# Designing a minibinder for a Microscilla phosphohydrolase

The target is a metal-dependent phosphohydrolase from Microscilla.

Target sequence: MSDKMIDMPALFKALEFSAFKHKDQRRKGPQNIPYINHPIQVAHVLIETGQAYNTNLLIAAILHDTIEDTDTTEEEIKQVFGENVAALVMEVTDDKNLFWEARKQLQIEKSPFASYDAKLLKLADKICNVRDLVINPPDKWSLDRKLEYLQWASDVIAGIRGVNQPMEDLFDEWIYKAKAYYKMS

Starting minibinder: MPPLSPEAQREIARSLIEAVQERFQKYARKRADDDDDDDADDGVESIIDFIRELLRLYQRFSSESSQ

Predicted complex (target, then binder):
């Protein structure tokens, strides 16, 4: 299935593209970290923990917030990176016509039916976001909001269980750490 | 130079991702205590230039094995 070599020029292009698109965006938190650090961390989790070396998956991880957070369009991604990358990014992009609460519920409902690669991407993304609740927490979130996020992330990931045991173990590790951190602080 | 094995390419992809991640973490640490710097785009642009340079080196390395 994955006998193909990694398309390294395409991976470099994705890093450059995403860095440019996110150049003015920052993570929520006191450190004012450039946003591009998040998609890079997601790709790193896929490689390091997931041993997921699918070129399209890695590119989609690097690009996964460009449509949601920037002026990037599906057609632009399709033209530059191909239909498979564009489709995967669209699988993990929320419908902006919905209110926040509906978006969260829809992620729970859709997660069992996501493609294999979209499940991996969603899992890596939630690992990174839960980790950030400990390492670089949003400075404007109440404790209740942080705990609600942990439960919601757990509910989304419940639908994708069985996809990659090392990544699922890492997610569980960070959920445990985050719950301990906020219950003891 | 012969074509890289799939395992070698995977190691290069890992190293690339880690190098870029480390570069952004270094940038974030430098700016941790400064809110009003007027050069946030300059920092990201230098990392974009770093990525471009890595691509040029990779392409030169790969093409020399076919000559």
């Amino acid at each position: 299935m994955s006998d193909k070599m990694i398309d390294m020029p395409a991976l470099f292009k994705a890093l450059e593209f995403s860095a440019f698109k996110h150049k003015d965006q920052r993570r929520k938190g006191p450190q004012n970290i450039p946003y591009i650090n998040h998609p890079i961390q997601v790709a790193h989790v896929l490689i390091e923990t997931g041993q997921a070396y699918n070129t399209n998956l890695l590119i989609a991880a690097i690009l996964h917030d460009t449509i949601e957070d920037t002026d990037t369009t599906e057609e632009e991604i399709k033209q530059v990176f191909g239909e498979n990358v564009a489709a995967l990014v669209m699988e993990v992009t929320d419908d902006k016509n919905l209110f926040w609460e509906a978006r969260k519920q829809l992620q729970i409902e859709k997660s069992p039916f996501a493609s294999y690669d979209a499940k991996l991407l969603k899992l890596a993304d939630k690992i990174c976001n839960v980790r950030d609740l400990v390492i670089n927490p949003p400075d404007k979130w109440s404790l209740d909001r942080k705990l609600e996020y942990l439960q919601w992330a757990s509910d989304v990931i419940a639908g994708i269980r069985g996809v990659n045991q090392p990544m699922e173990d890492l997610f569980d590790e960070w959920i445990y750490k985050a719950k301990a951190y906020y219950k003891m602080s | 130079m012969p074509p890289l094995s799939p395992e070698a390419q995977r190691e290069i992809a890992r190293s690339l991702i880690e190098a870029v991640q480390e570069r952004f973490q270094k940038y974030a640490r430098k700016r941790a205590d400064d809110d009003d710097d007027d050069d946030a785009d300059d920092g990201v642009e230098s990392i974009i230039d770093f990525i471009r340079e890595l691509l040029r080196l990779y392409q030169r390395f790969s093409s020399e094995s076919s000559q």

Every structure here is computed, and every verdict on binding comes from assessing those modelled interfaces, not from measurement.

## Contacts along the binder's two helices

Might the binder's Ala13→Gln variant be expected to bind the target more poorly?

Prediction: Yes, poorer binding is expected. Ala13, in the first helix, rests against target Met8. With glutamine, the binder finds no reliable placement, perhaps because the longer, polar side chain does not fit this nonpolar spot. The starting sequence remains the working design, the best so far and the basis for each comparison.

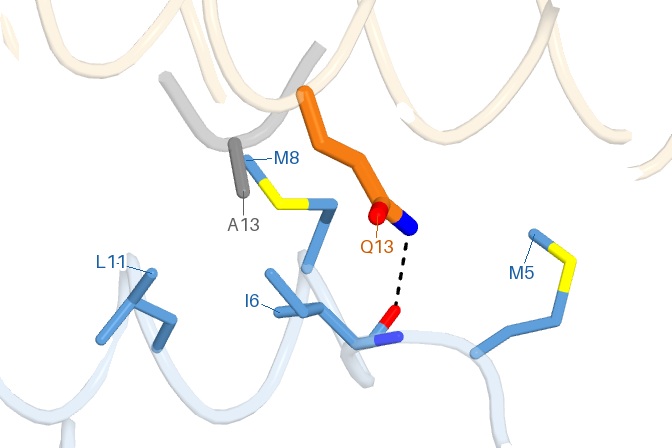
Ala13→Gln near target Met5, Ile6, Met8 and Leu11, with the old side chain gray, the new one orange and target residues blue. Dashes in these pictures mark polar contacts in a single prediction; the text counts only contacts that most of the models share.

Is it true that Asp41→Arg would impair recognition of the target?

Prediction: Not true; recognition should stay steady. Asp41, in the second helix, lies near the similarly charged target Asp24. Arginine removes that pairing but makes no lasting contact, suggesting that the repulsion matters little. The replacement is not kept.

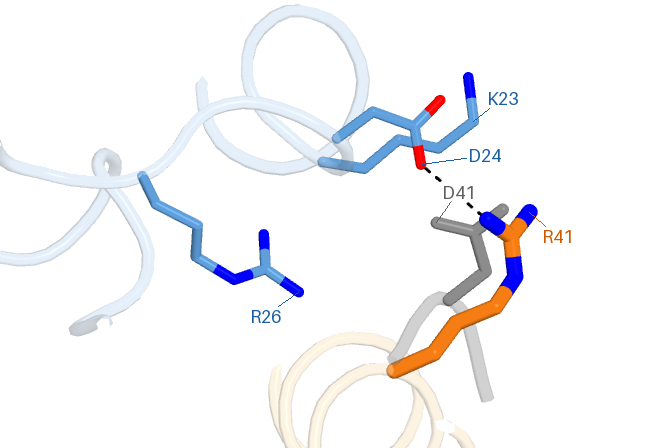
Asp41→Arg near target Lys23, Asp24 and Arg26.

Is complex formation favoured or disfavoured by Leu55→Ile?

Prediction: Disfavoured in the model. Leu55, in the second helix, lies against target Phe12, whereas the isoleucine design has no dependable bound structure. Both residues are hydrophobic, so isoleucine's branching next to the backbone may be the difficulty. Leucine stays.

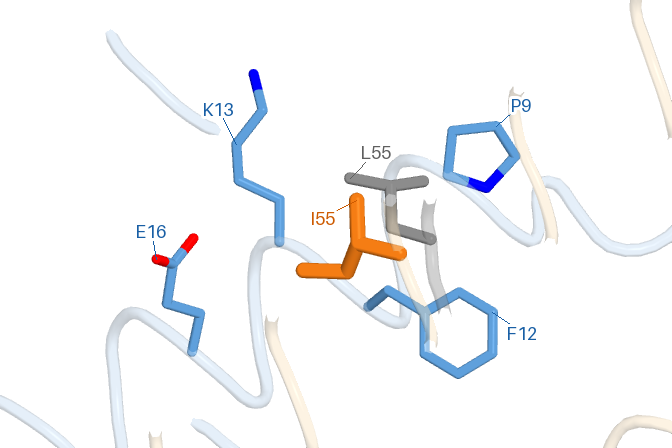
Leu55→Ile near target Pro9, Phe12, Lys13 and Glu16.

Will Ile51→His let the binder engage the target more strongly?

Prediction: No, weaker engagement is expected. One helical turn from position 55, Ile51 presses against target Leu15 and Glu16. Histidine leaves the docking uncertain, plausibly because a flat, polar ring is a poor partner for the leucine. The working design is unchanged.

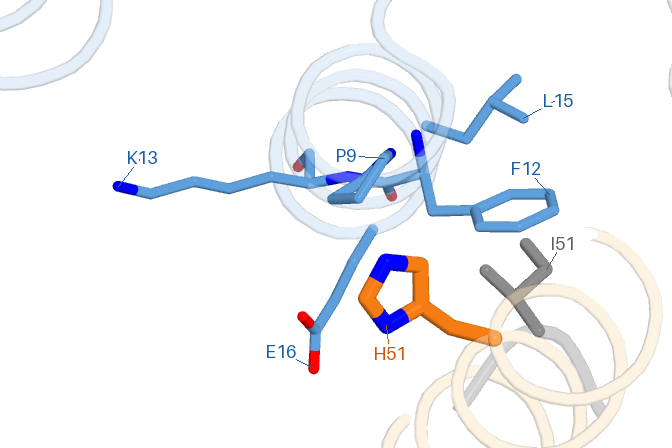
Ile51→His near target Phe12, Leu15 and Glu16.

## Beside target Leu11, Phe12 and Leu15

Does the Leu16→Ala variant lose affinity for the target?

Prediction: No, predicted affinity is preserved. From the first helix, the binder's Leu16 reaches target Leu11, Phe12 and Leu15. Alanine touches only Phe12, so the other contacts appear dispensable. With nothing gained, leucine is retained.

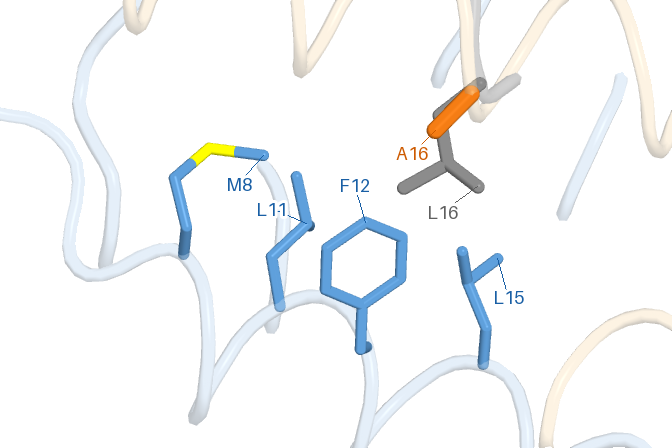
Leu16→Ala beside target Met8, Leu11, Phe12 and Leu15.

Might the Leu16→Phe variant be expected to bind more poorly?

Prediction: No; binding should be similar. The larger ring also touches only target Phe12. Elsewhere, binder Ile17, Ile51 and Tyr58 lose contact with target Ile47, Glu16 and Phe12, respectively. Position 16 seems to tolerate a range of nonpolar sizes, and this design is also set aside.

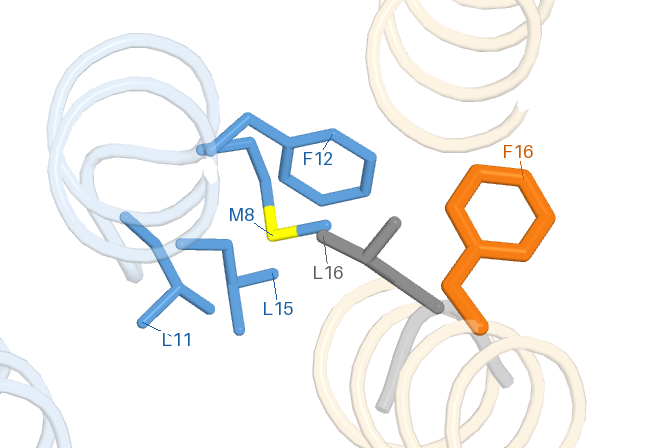
Leu16→Phe beside target Met8, Leu11, Phe12 and Leu15.

## Around the target's glutamates

Is it true that Arg52→Tyr would impair recognition?

Prediction: True, modelled recognition is impaired. Arg52, in the second helix, lies along target Glu16 and forms a salt bridge with it. Neutral tyrosine cannot supply that charge pairing, which may explain why no convincing complex emerges. Arginine stays.

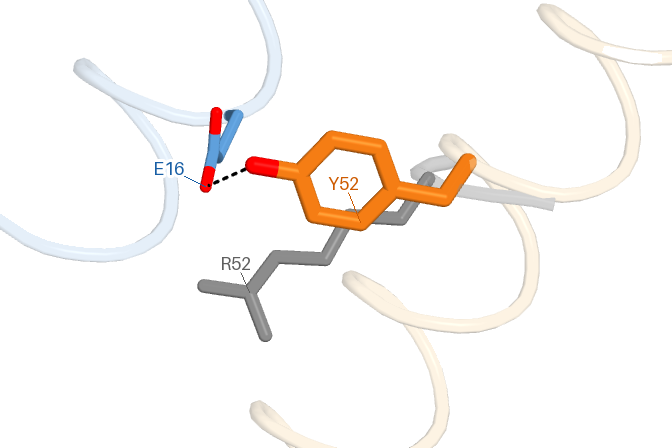
Arg52→Tyr beside target Glu16.

Is complex formation favoured or disfavoured by Arg14→Lys?

Prediction: Neither; formation should be unaffected. In the first helix, Arg14 touches target Ile47, forms a salt bridge with Glu48 and hydrogen-bonds to Tyr53. Lysine rests against Ile47 and Glu48 without those bonds, and binder Arg10 loses target Ile6. A long, positive side chain may be enough here. The replacement is not adopted.

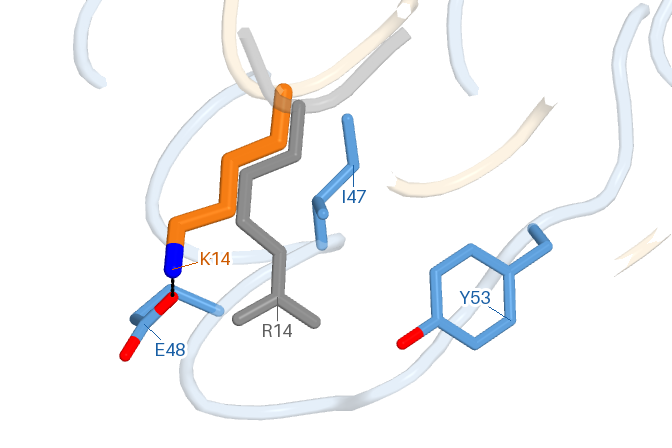
Arg14→Lys near target Ile47, Glu48 and Tyr53.

Will Glu18→Asp let the binder engage the target more strongly?

Prediction: No, it should engage less strongly. Glu18, in the first helix, packs against and hydrogen-bonds to target His44, despite the nearby negative charge of target Glu48. The aspartate design cannot be placed with confidence. Since the charge is the same, shorter reach is a possible cause. Glutamate stays.

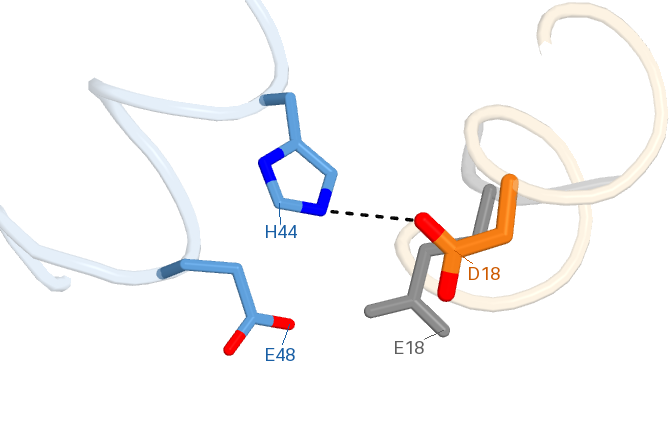
Glu18→Asp near target His44 and Glu48.

## The target's N-terminal loop and first helix

Does the Gln9→Asn variant lose affinity for the target?

Prediction: No, it shows a large gain in predicted affinity. Gln9, early in the first helix, touches target Met5 and hydrogen-bonds to the backbone of Ile6. Asparagine keeps both interactions and also packs against Ile6. Binder Leu16 gains target Met8, while Arg10 loses Ile6 and Arg14 loses its hydrogen bond to Tyr53. The shorter amide may seat the helix more snugly against the loop. This becomes the working design.

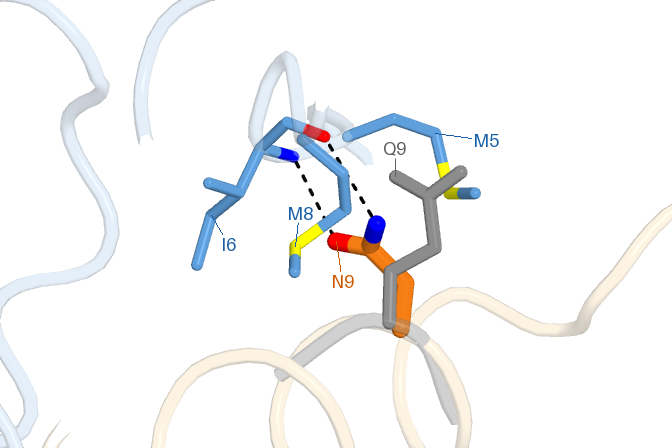
Gln9→Asn near target Met5, Ile6 and Met8.

Might the Leu55→Lys variant be expected to bind more poorly?

Prediction: No; it should bind better. Lysine keeps leucine's contact with target Phe12 and adds a salt bridge to Glu16. Binder Tyr27 loses target Pro34, and binder Asp41 is no longer close to target Asp24. Unlike isoleucine, lysine has a flexible, unbranched stem, which may let it cover the ring while its tip reaches the acid. Lys55 joins Asn9 in the working design.

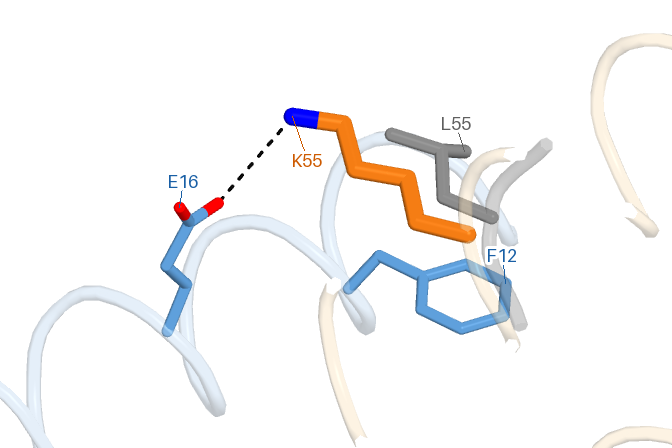
Leu55→Lys beside target Phe12 and Glu16.

## Across the binding face

Is it true that Leu16→Val, Phe24→Tyr and Ala40→Ile together would impair recognition?

Prediction: Not true; recognition is expected to improve. Val16 keeps target Met8 and Phe12 but gives up Leu11 and Leu15. Tyr24, in the first helix, covers target Ile36, Asn37 and Ile40, as phenylalanine does in the working design. In the second helix, the binder's Ile40 packs against target Arg26, where alanine makes a backbone hydrogen bond. These contacts do not clearly explain the gain, and no single replacement can be credited. All three are carried forward.

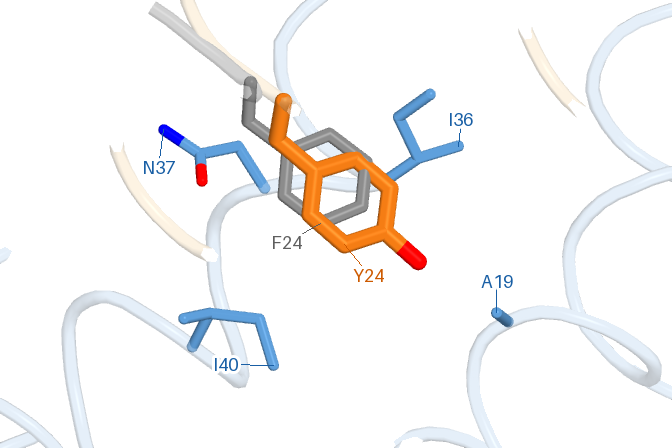
Phe24→Tyr near target Ala19, Ile36, Asn37 and Ile40.

Is complex formation favoured or disfavoured by combining Ser5→Val, Ile17→Ser and Ile51→His?

Prediction: Strongly disfavoured in the model, which finds no trustworthy binding arrangement. Ser5, in a loop, only grazes target Met5. Ile17, however, nestles among target Leu11, Ala43, His44 and Ile47, a surface that small, polar serine would probably leave uncovered. His51, replacing the isoleucine against target Leu15 and Glu16, is already unfavourable alone in the starting design. The share of each replacement is unknown, and none is kept.

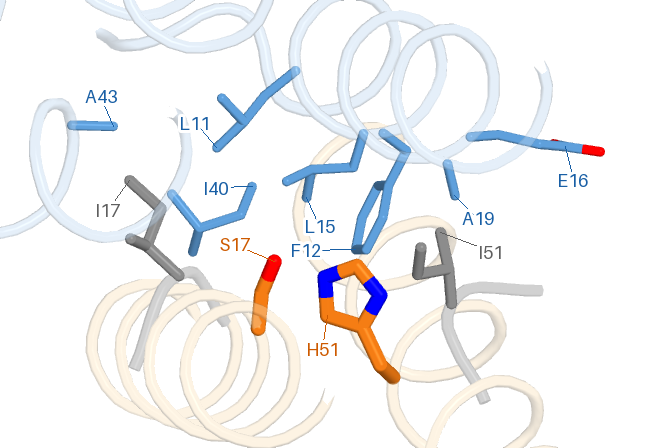
Ile17→Ser and Ile51→His, with the variant laid onto the earlier design's pose, near target Leu11, Leu15, Glu16 and Ala43.

Will Gln25→Tyr let the binder engage the target more strongly?

Prediction: No, engagement should be about as strong. Gln25, in the first helix, just brushes target Asn37 and Gln41. Tyrosine hydrogen-bonds to Gln41, but a bond at the interface's edge may offer little advantage over bonding to water. The working design stands.

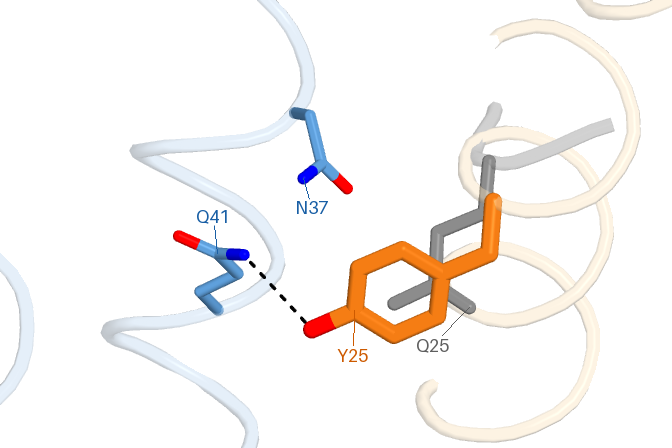
Gln25→Tyr near target Asn37 and Gln41.

Does the variant combining Pro6→Glu, Arg14→Lys and Asp33→Glu lose affinity?

Prediction: No, computed affinity is preserved. In the first helix, Glu6 touches target Met5 as proline does, and neither acid at position 33 holds a target contact. Lys14 retains target Ile47 and packs against Glu48, this time keeping the salt bridge. Binder Gln21 loses target Ile40. The interface changes little, and the replacements are left out.

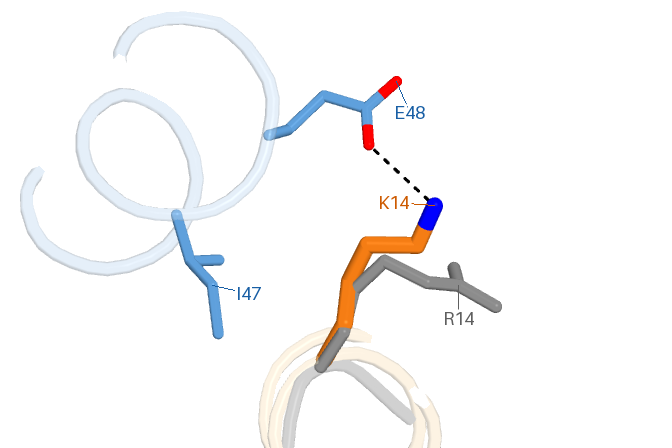
Arg14→Lys beside target Ile47 and Glu48.

## What this target wants from a binder

The best design carries Gln9→Asn, Leu16→Val, Phe24→Tyr, Ala40→Ile and Leu55→Lys. It has a confidently modelled interface and is predicted to bind far better than the start.

Final minibinder: MPPLSPEANREIARSVIEAVQERYQKYARKRADDDDDDDIDDGVESIIDFIRELKRLYQRFSSESSQ

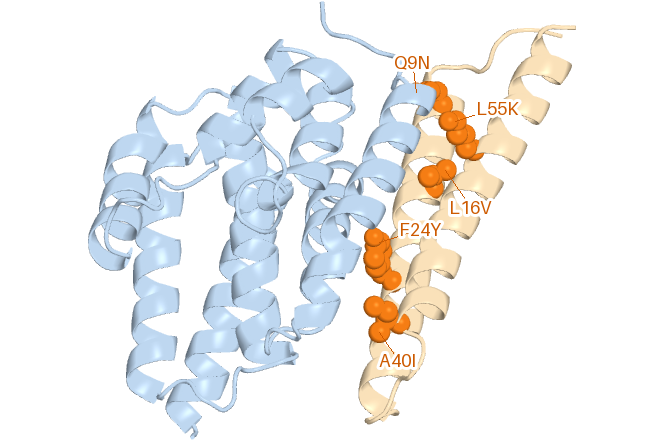
The whole final complex, with the target pale blue, the binder pale orange and side chains that differ from the start as orange spheres.

The predictions favour a nonpolar core, with small Ala13 against target Met8, Ile17 against Leu11 and Ile47, and Ile51 against Leu15. Binder Val20, Leu54 and Tyr58 extend this packing, although they are not varied here. Val16, Tyr24 and Ile40 are supported only as a group.

Around that core, the models favour a short amide at position 9 for the target's Ile6 backbone, arginine or lysine at 14 near target Glu48, glutamate at 18 against target His44, and arginine at 52 for target Glu16. Lysine suits position 55 beside target Phe12, though its salt bridge does not persist in the final model.

The predictions argue against glutamine at 13, aspartate at 18, histidine at 51, tyrosine at 52 and isoleucine at 55, with serine at 17 also suspect. Removing the like-charge pairing at 41 or adding a hydrogen bond at 25 brings no predicted gain.